The target is a bacterial protein containing a PD(D/E)XK endonuclease domain. The site considered here is a largely helical surface, with contributions from strands and loops, that mixes hydrophobic, polar and charged side chains.

Target sequence: MTRQDTRLESEGAEFLALGQLLIHRILAYKTYTNMPGYDLVAVNPDTHKSARIQVKSRWRTGALGFPIKNLDSDFVVAVFLNRGSKDNKKEILPPKFYIFPIQLIIDAPRSVDWGKVSIKSIPEYECYENNWGLIASFLAEKNA

Starting minibinder, 67 residues: QSLEEILSELTPEERKEVEDIAKDLIRNKGYKNKKHAIGDAIAGVVYARGRSLKLLRRAVRLAKSFQ

All structures and binding outcomes here are computed, not measured. Each mutant is made from the best design so far, called the parent, and every swap is in the binder.

In this binder, p.Ile21Ala/p.Tyr47Phe/p.Leu53Ile boosts predicted binding. On helix 3, Phe47 gives up tyrosine's hydrogen bonds to the backbone of target Asp74 and Ile102, instead packing against both, alongside Phe75, Pro101 and Phe138. This largely hydrophobic patch plausibly suits a plain ring. Binder Ala21 keeps target Ala140 but loses Ser137, while binder Ile53 still meets target Gln103 and Leu104. No swap can be credited alone, and all three are carried forward.

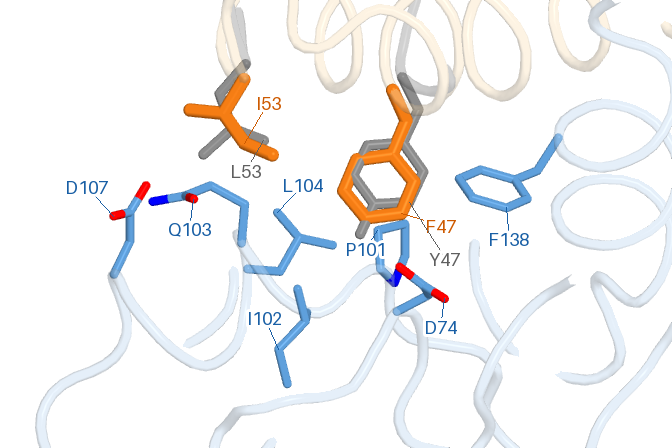
The p.Tyr47Phe/p.Leu53Ile swaps, with old side chains gray, new ones orange, and target residues, including Pro101, Leu104 and Phe138, blue. Here and below, any dashes link polar atoms that lie close in one sampled model; the description keeps to bonds found in a majority of the models.

For p.Gly44Ala, predicted binding moves sharply downward. Gly44, on binder helix 3, only grazes target Ser137 and Phe138, and the mutant cannot be placed reliably. In this parent, even a methyl group may crowd the interface.

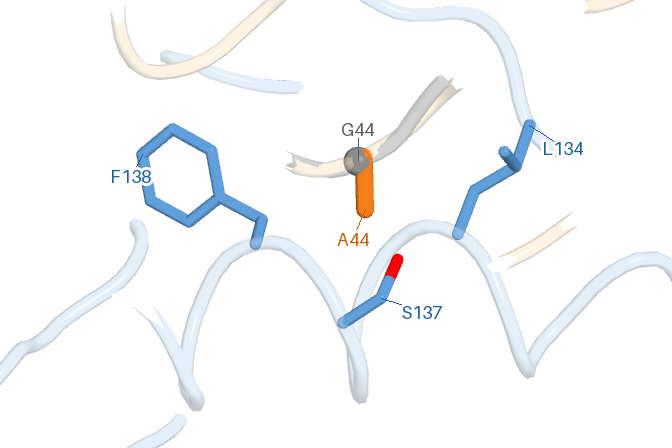
The p.Gly44Ala swap on the parent's pose, beside target Leu134, Ser137 and Phe138.

The binder bearing p.Glu17Asn/p.Gly44Ala/p.Ala48Ser is predicted to stick far worse than the parent. It removes a negative charge near target Glu141 and adds a hydroxyl where binder Ala48 meets target Phe138 and Glu141. No dependable complex emerges, so these changes apparently fail to compensate for binder Ala44.

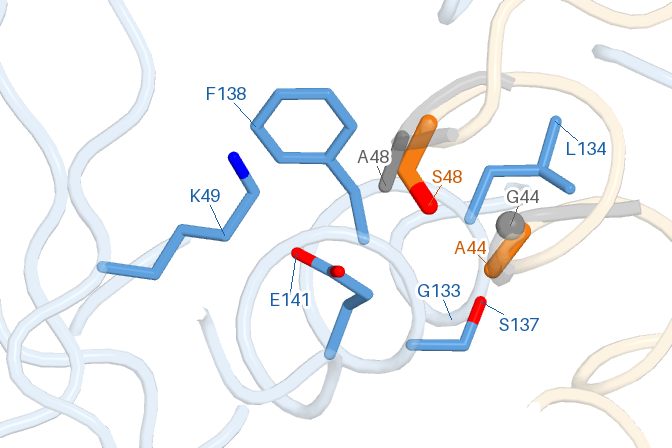
The p.Gly44Ala/p.Ala48Ser swaps on the parent's pose, near target Lys49, Ser137, Phe138 and Glu141.

The computed consequence of p.Leu25Ile/p.Asn28Asp/p.Arg49Tyr is a large loss in complex formation. In the parent, Leu25 rests against target Ala136, Asn28 brushes target Arg25, and Arg49 has no consistent partner. A β-branched isoleucine may suit helix 2 poorly, but without a reliable pose the cause remains unclear.

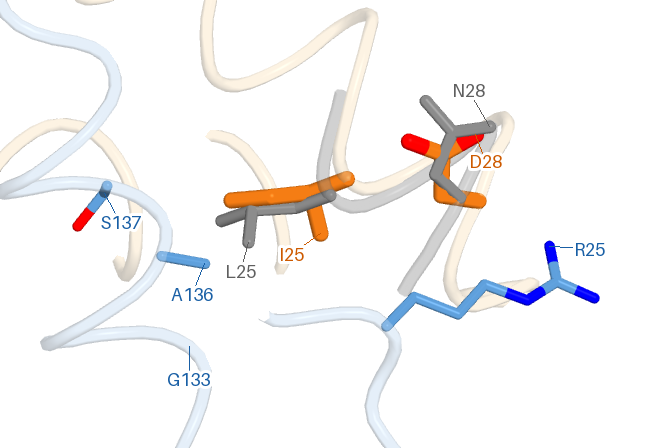
The p.Leu25Ile/p.Asn28Asp swaps on the parent's pose, near target Arg25 and Ala136.

With p.Lys29Arg/p.Gly44Glu/p.Arg49Phe in place, modelled binding is much weaker, and the binder's placement is uncertain. Arginine preserves the charge of the loop residue beside target Arg25. Glutamate at binder position 44 is a likelier problem, bringing bulk and charge where this parent does not tolerate alanine, though its effect is not isolated.

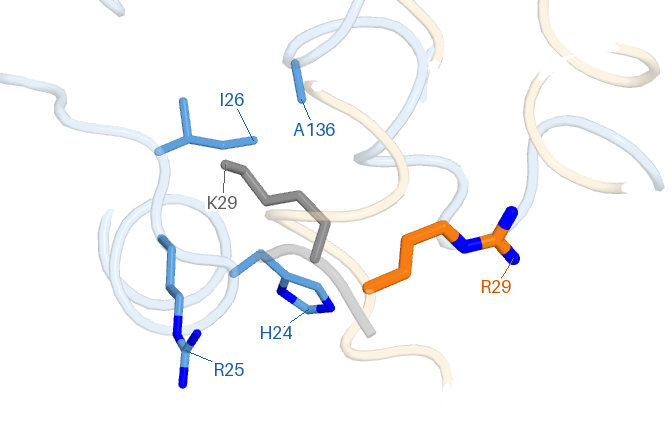
The p.Lys29Arg swap on the parent's pose, near target His24, Arg25, Ile26 and Ala136.

Relative to the parent, p.Ala48Ser is predicted to favor complex formation. Serine retains alanine's packing against target Phe138 and adds hydrogen bonds to target Lys49 and Glu141. A small hydroxyl seems well matched to this boundary between aromatic and charged residues. This mutant becomes the parent.

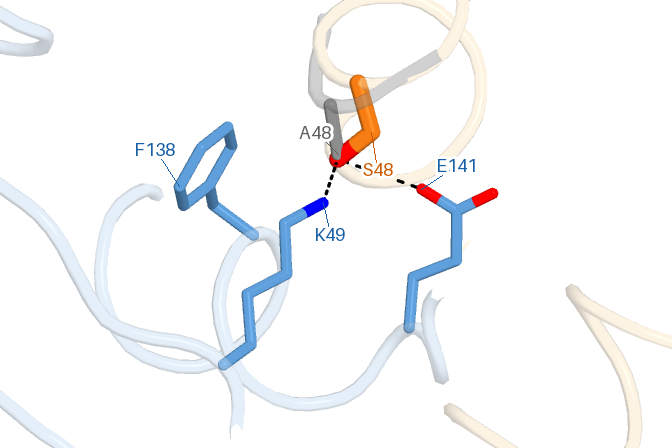
The p.Ala48Ser swap with target Lys49, Phe138 and Glu141.

In this binder, p.Glu17Asn/p.Asp40Asn/p.Gly44Ala improves predicted binding. Asn17 replaces a like-charge approach to target Glu141 with hydrogen bonds to that residue and the Lys142 backbone. Binder position 40 trades a backbone hydrogen bond with target Ser137 for a hydrogen bond to Asn131, and binder Ala44 now nestles against target Ser137 and Phe138. All three swaps are kept.

This design differs from the earlier p.Glu17Asn/p.Gly44Ala/p.Ala48Ser mutant only at position 40, so Asn40 makes the difference in this background. The neutral amide may let helix 3 settle in a way that accommodates Ala44. A swap's value can depend on its neighbours.

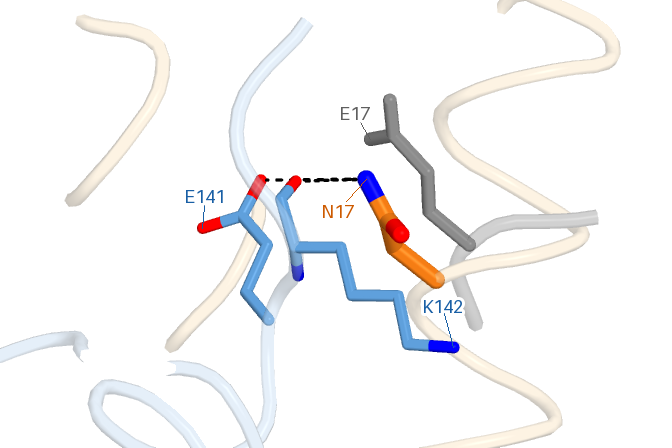
The p.Glu17Asn swap with target Glu141 and Lys142.

For p.Ile53Ala, the predicted direction of binding is downward. Ile53, on binder helix 4, lies against target Gln103, Leu104 and Asp107, whereas alanine scarcely reaches Gln103 and Asp107. The position appears to need hydrophobic bulk.

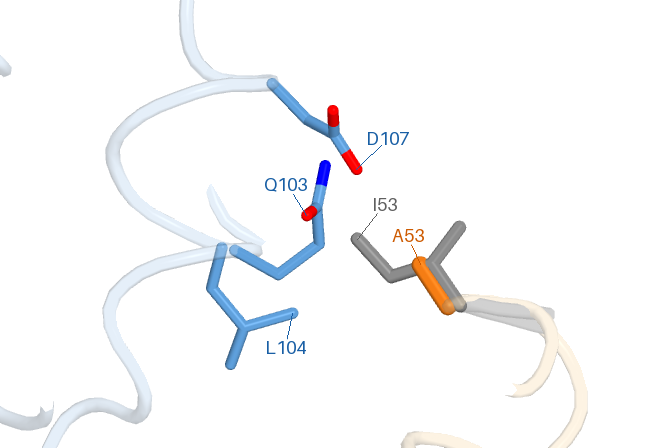
The p.Ile53Ala swap with target Gln103, Leu104 and Asp107.

The binder bearing p.Arg57Leu is expected to stick less well than the parent. Either side chain touches target Pro123, but neighbouring helix 4 contacts change: binder Ile53 loses target Asp107, and binder Leu56 exchanges target Pro101 and Tyr128 for Leu104. Arginine's charge may also suit nearby target Glu124.

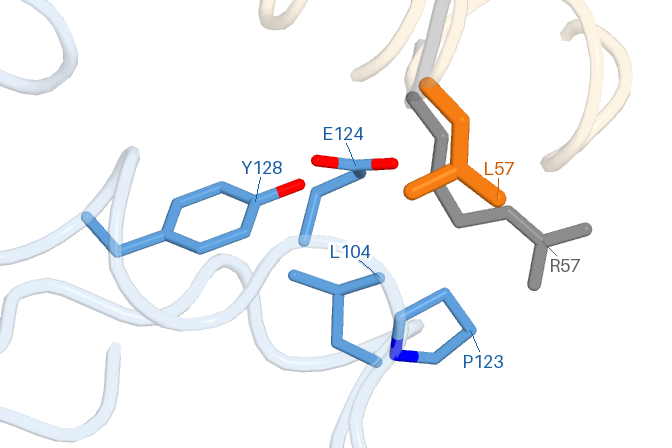
The p.Arg57Leu swap with target Leu104, Pro123, Glu124 and Tyr128.

For complex formation, p.Lys29Phe/p.Asn40Asp/p.Ile53Val brings a large predicted loss. Phe29 gains a contact with target Ile26, but the shorter Val53 retains only target Gln103. Binder Asp40 returns from target Asn131 to Ser137, and binder Asn17 loses target Glu141. This fits the earlier preference for asparagine at position 40, although any of the swaps may contribute.

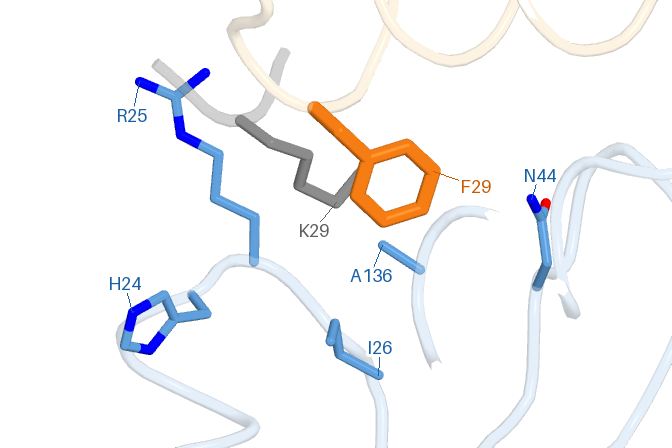
The p.Lys29Phe swap with target Arg25, Ile26 and Ala136.

With p.Asp24Asn/p.Asn28Phe/p.Ala43Gly in place, computed binding is weaker than for the parent. On binder helix 2, position 24 loses its packing against target Ala140, and position 28 loses a backbone hydrogen bond with target Arg25. Binder Gly43, like alanine, only skims target Leu134, but may make helix 3 less stable. These effects cannot be separated.

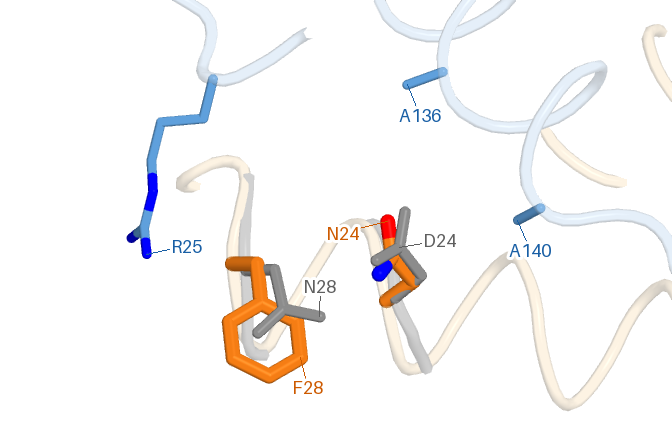
The p.Asp24Asn/p.Asn28Phe swaps with target Arg25, Ala136 and Ala140.

Relative to the parent, p.Ala21Met strongly disfavors modelled complex formation. Alanine sits against target Ser137, while methionine reaches Ala140 and Glu141 instead. Hydrogen bonds from binder Asn40 to target Asn131 and from binder Ser48 to target Lys49 disappear, suggesting that extra bulk on helix 2 disturbs the seating of helix 3.

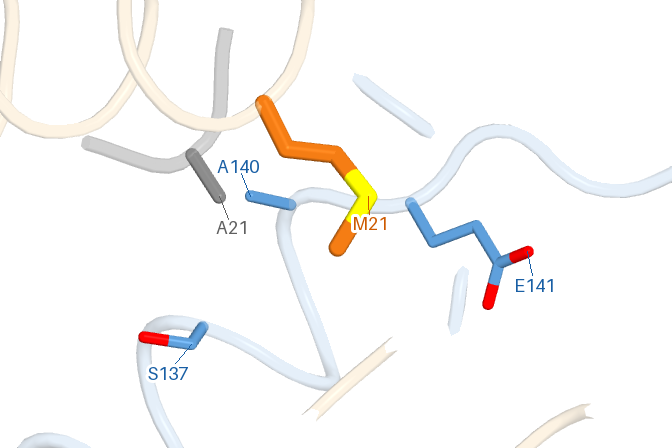
The p.Ala21Met swap with target Ser137, Ala140 and Glu141.

In this binder, p.Val60Met greatly reduces predicted binding. Methionine keeps valine's contacts with target Cys127 and Tyr128 and adds Leu134. However, binder Arg61 loses its salt bridge to target Glu124, and binder Leu56 leaves target Tyr128. The longer side chain may gain its contact at the expense of the fit along helix 4.

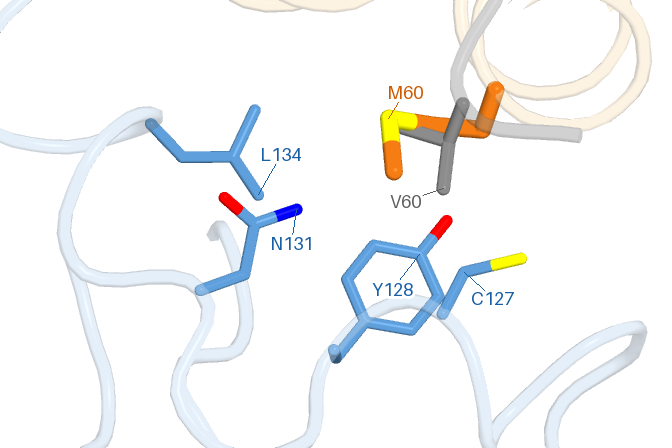
The p.Val60Met swap with target Cys127, Tyr128, Asn131 and Leu134.

For p.Ala41Gln, predicted binding falls steeply. Ala41, on binder helix 3, lightly touches target Ser137, whereas glutamine finds no lasting partner. The pose shifts, separating binder Asn17 from target Glu141 and binder Ala21 from target Ser137. There is probably too little room for glutamine in the parent's arrangement.

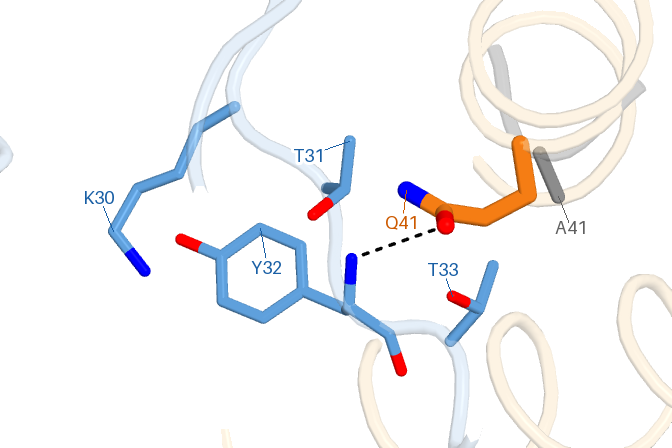
The p.Ala41Gln swap, with the parent laid onto the mutant's pose, near target Lys30, Thr31, Tyr32 and Thr33.

The binder bearing p.Ala43Lys/p.Ser48Ala/p.Arg49Ser is predicted to stick far worse than the parent, with no trustworthy docking arrangement. It removes the Ser48 hydroxyl and the salt bridge that Arg49 makes in this parent, both directed at target Glu141. It also puts a long, charged side chain near hydrophobic target Leu134. Each change could be costly.

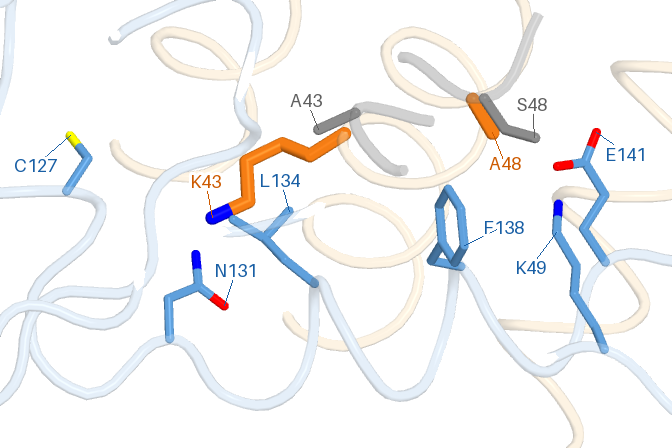
The p.Ala43Lys/p.Ser48Ala swaps on the parent's pose, near target Lys49, Leu134, Phe138 and Glu141.

The modelled consequence of p.Phe47Asp/p.Ile53Ser/p.Lys64Asp is a large loss of binding, and no well-defined complex results. Aspartate replaces the ring that fills the patch around target Phe75, Pro101 and Phe138, where burying a charge should be unfavorable. The other swaps replace side chains that pack against target Leu104 and Cys127, so the damage is plausibly shared.

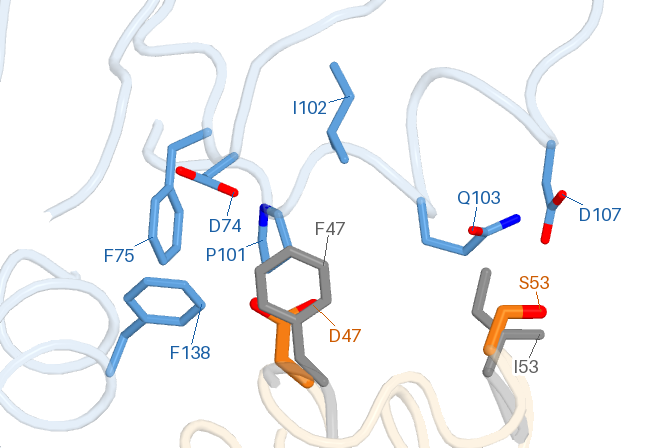
The p.Phe47Asp/p.Ile53Ser swaps on the parent's pose, near target Asp74, Phe75, Pro101, Gln103 and Phe138.

The best design overall carries p.Glu17Asn/p.Ile21Ala/p.Asp40Asn/p.Gly44Ala/p.Tyr47Phe/p.Ala48Ser/p.Leu53Ile and is predicted to bind far better than the starting design.

Final sequence: QSLEEILSELTPEERKNVEDAAKDLIRNKGYKNKKHAIGNAIAAVVFSRGRSIKLLRRAVRLAKSFQ

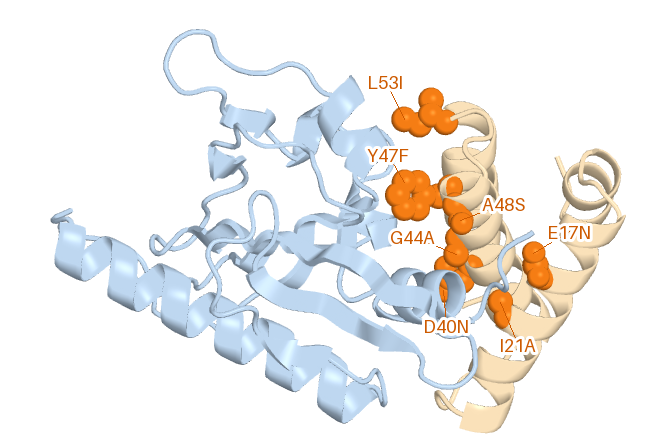
The whole final complex, with the target pale blue, the binder pale orange, and side chains that differ from the start as orange spheres.

Against this target, the predictions favor a hydrophobic centre with carefully sized side chains. Binder Phe47 supplies a ring for target Phe75, Pro101 and Phe138, binder Ile53 covers target Gln103 and Leu104, and compact binder Val60 meets target Cys127 and Tyr128. Around this centre, they favor polar partners: binder Asn17, Ser48 and Arg49 for target Glu141, binder Arg61 for target Glu124, and neutral binder Asn40 for target Asn131. Arginine is also preferred to leucine at binder position 57.

Near target Ser137, the predictions favor small residues at binder positions 21, 41 and 44, with Ala44 succeeding only in a design that also has Asn40. They argue against long side chains at those positions or at 60, against trimming Ile53, and against aspartate at 40. Less directly, they also discourage acidic residues at binder positions 17, 44 and 47.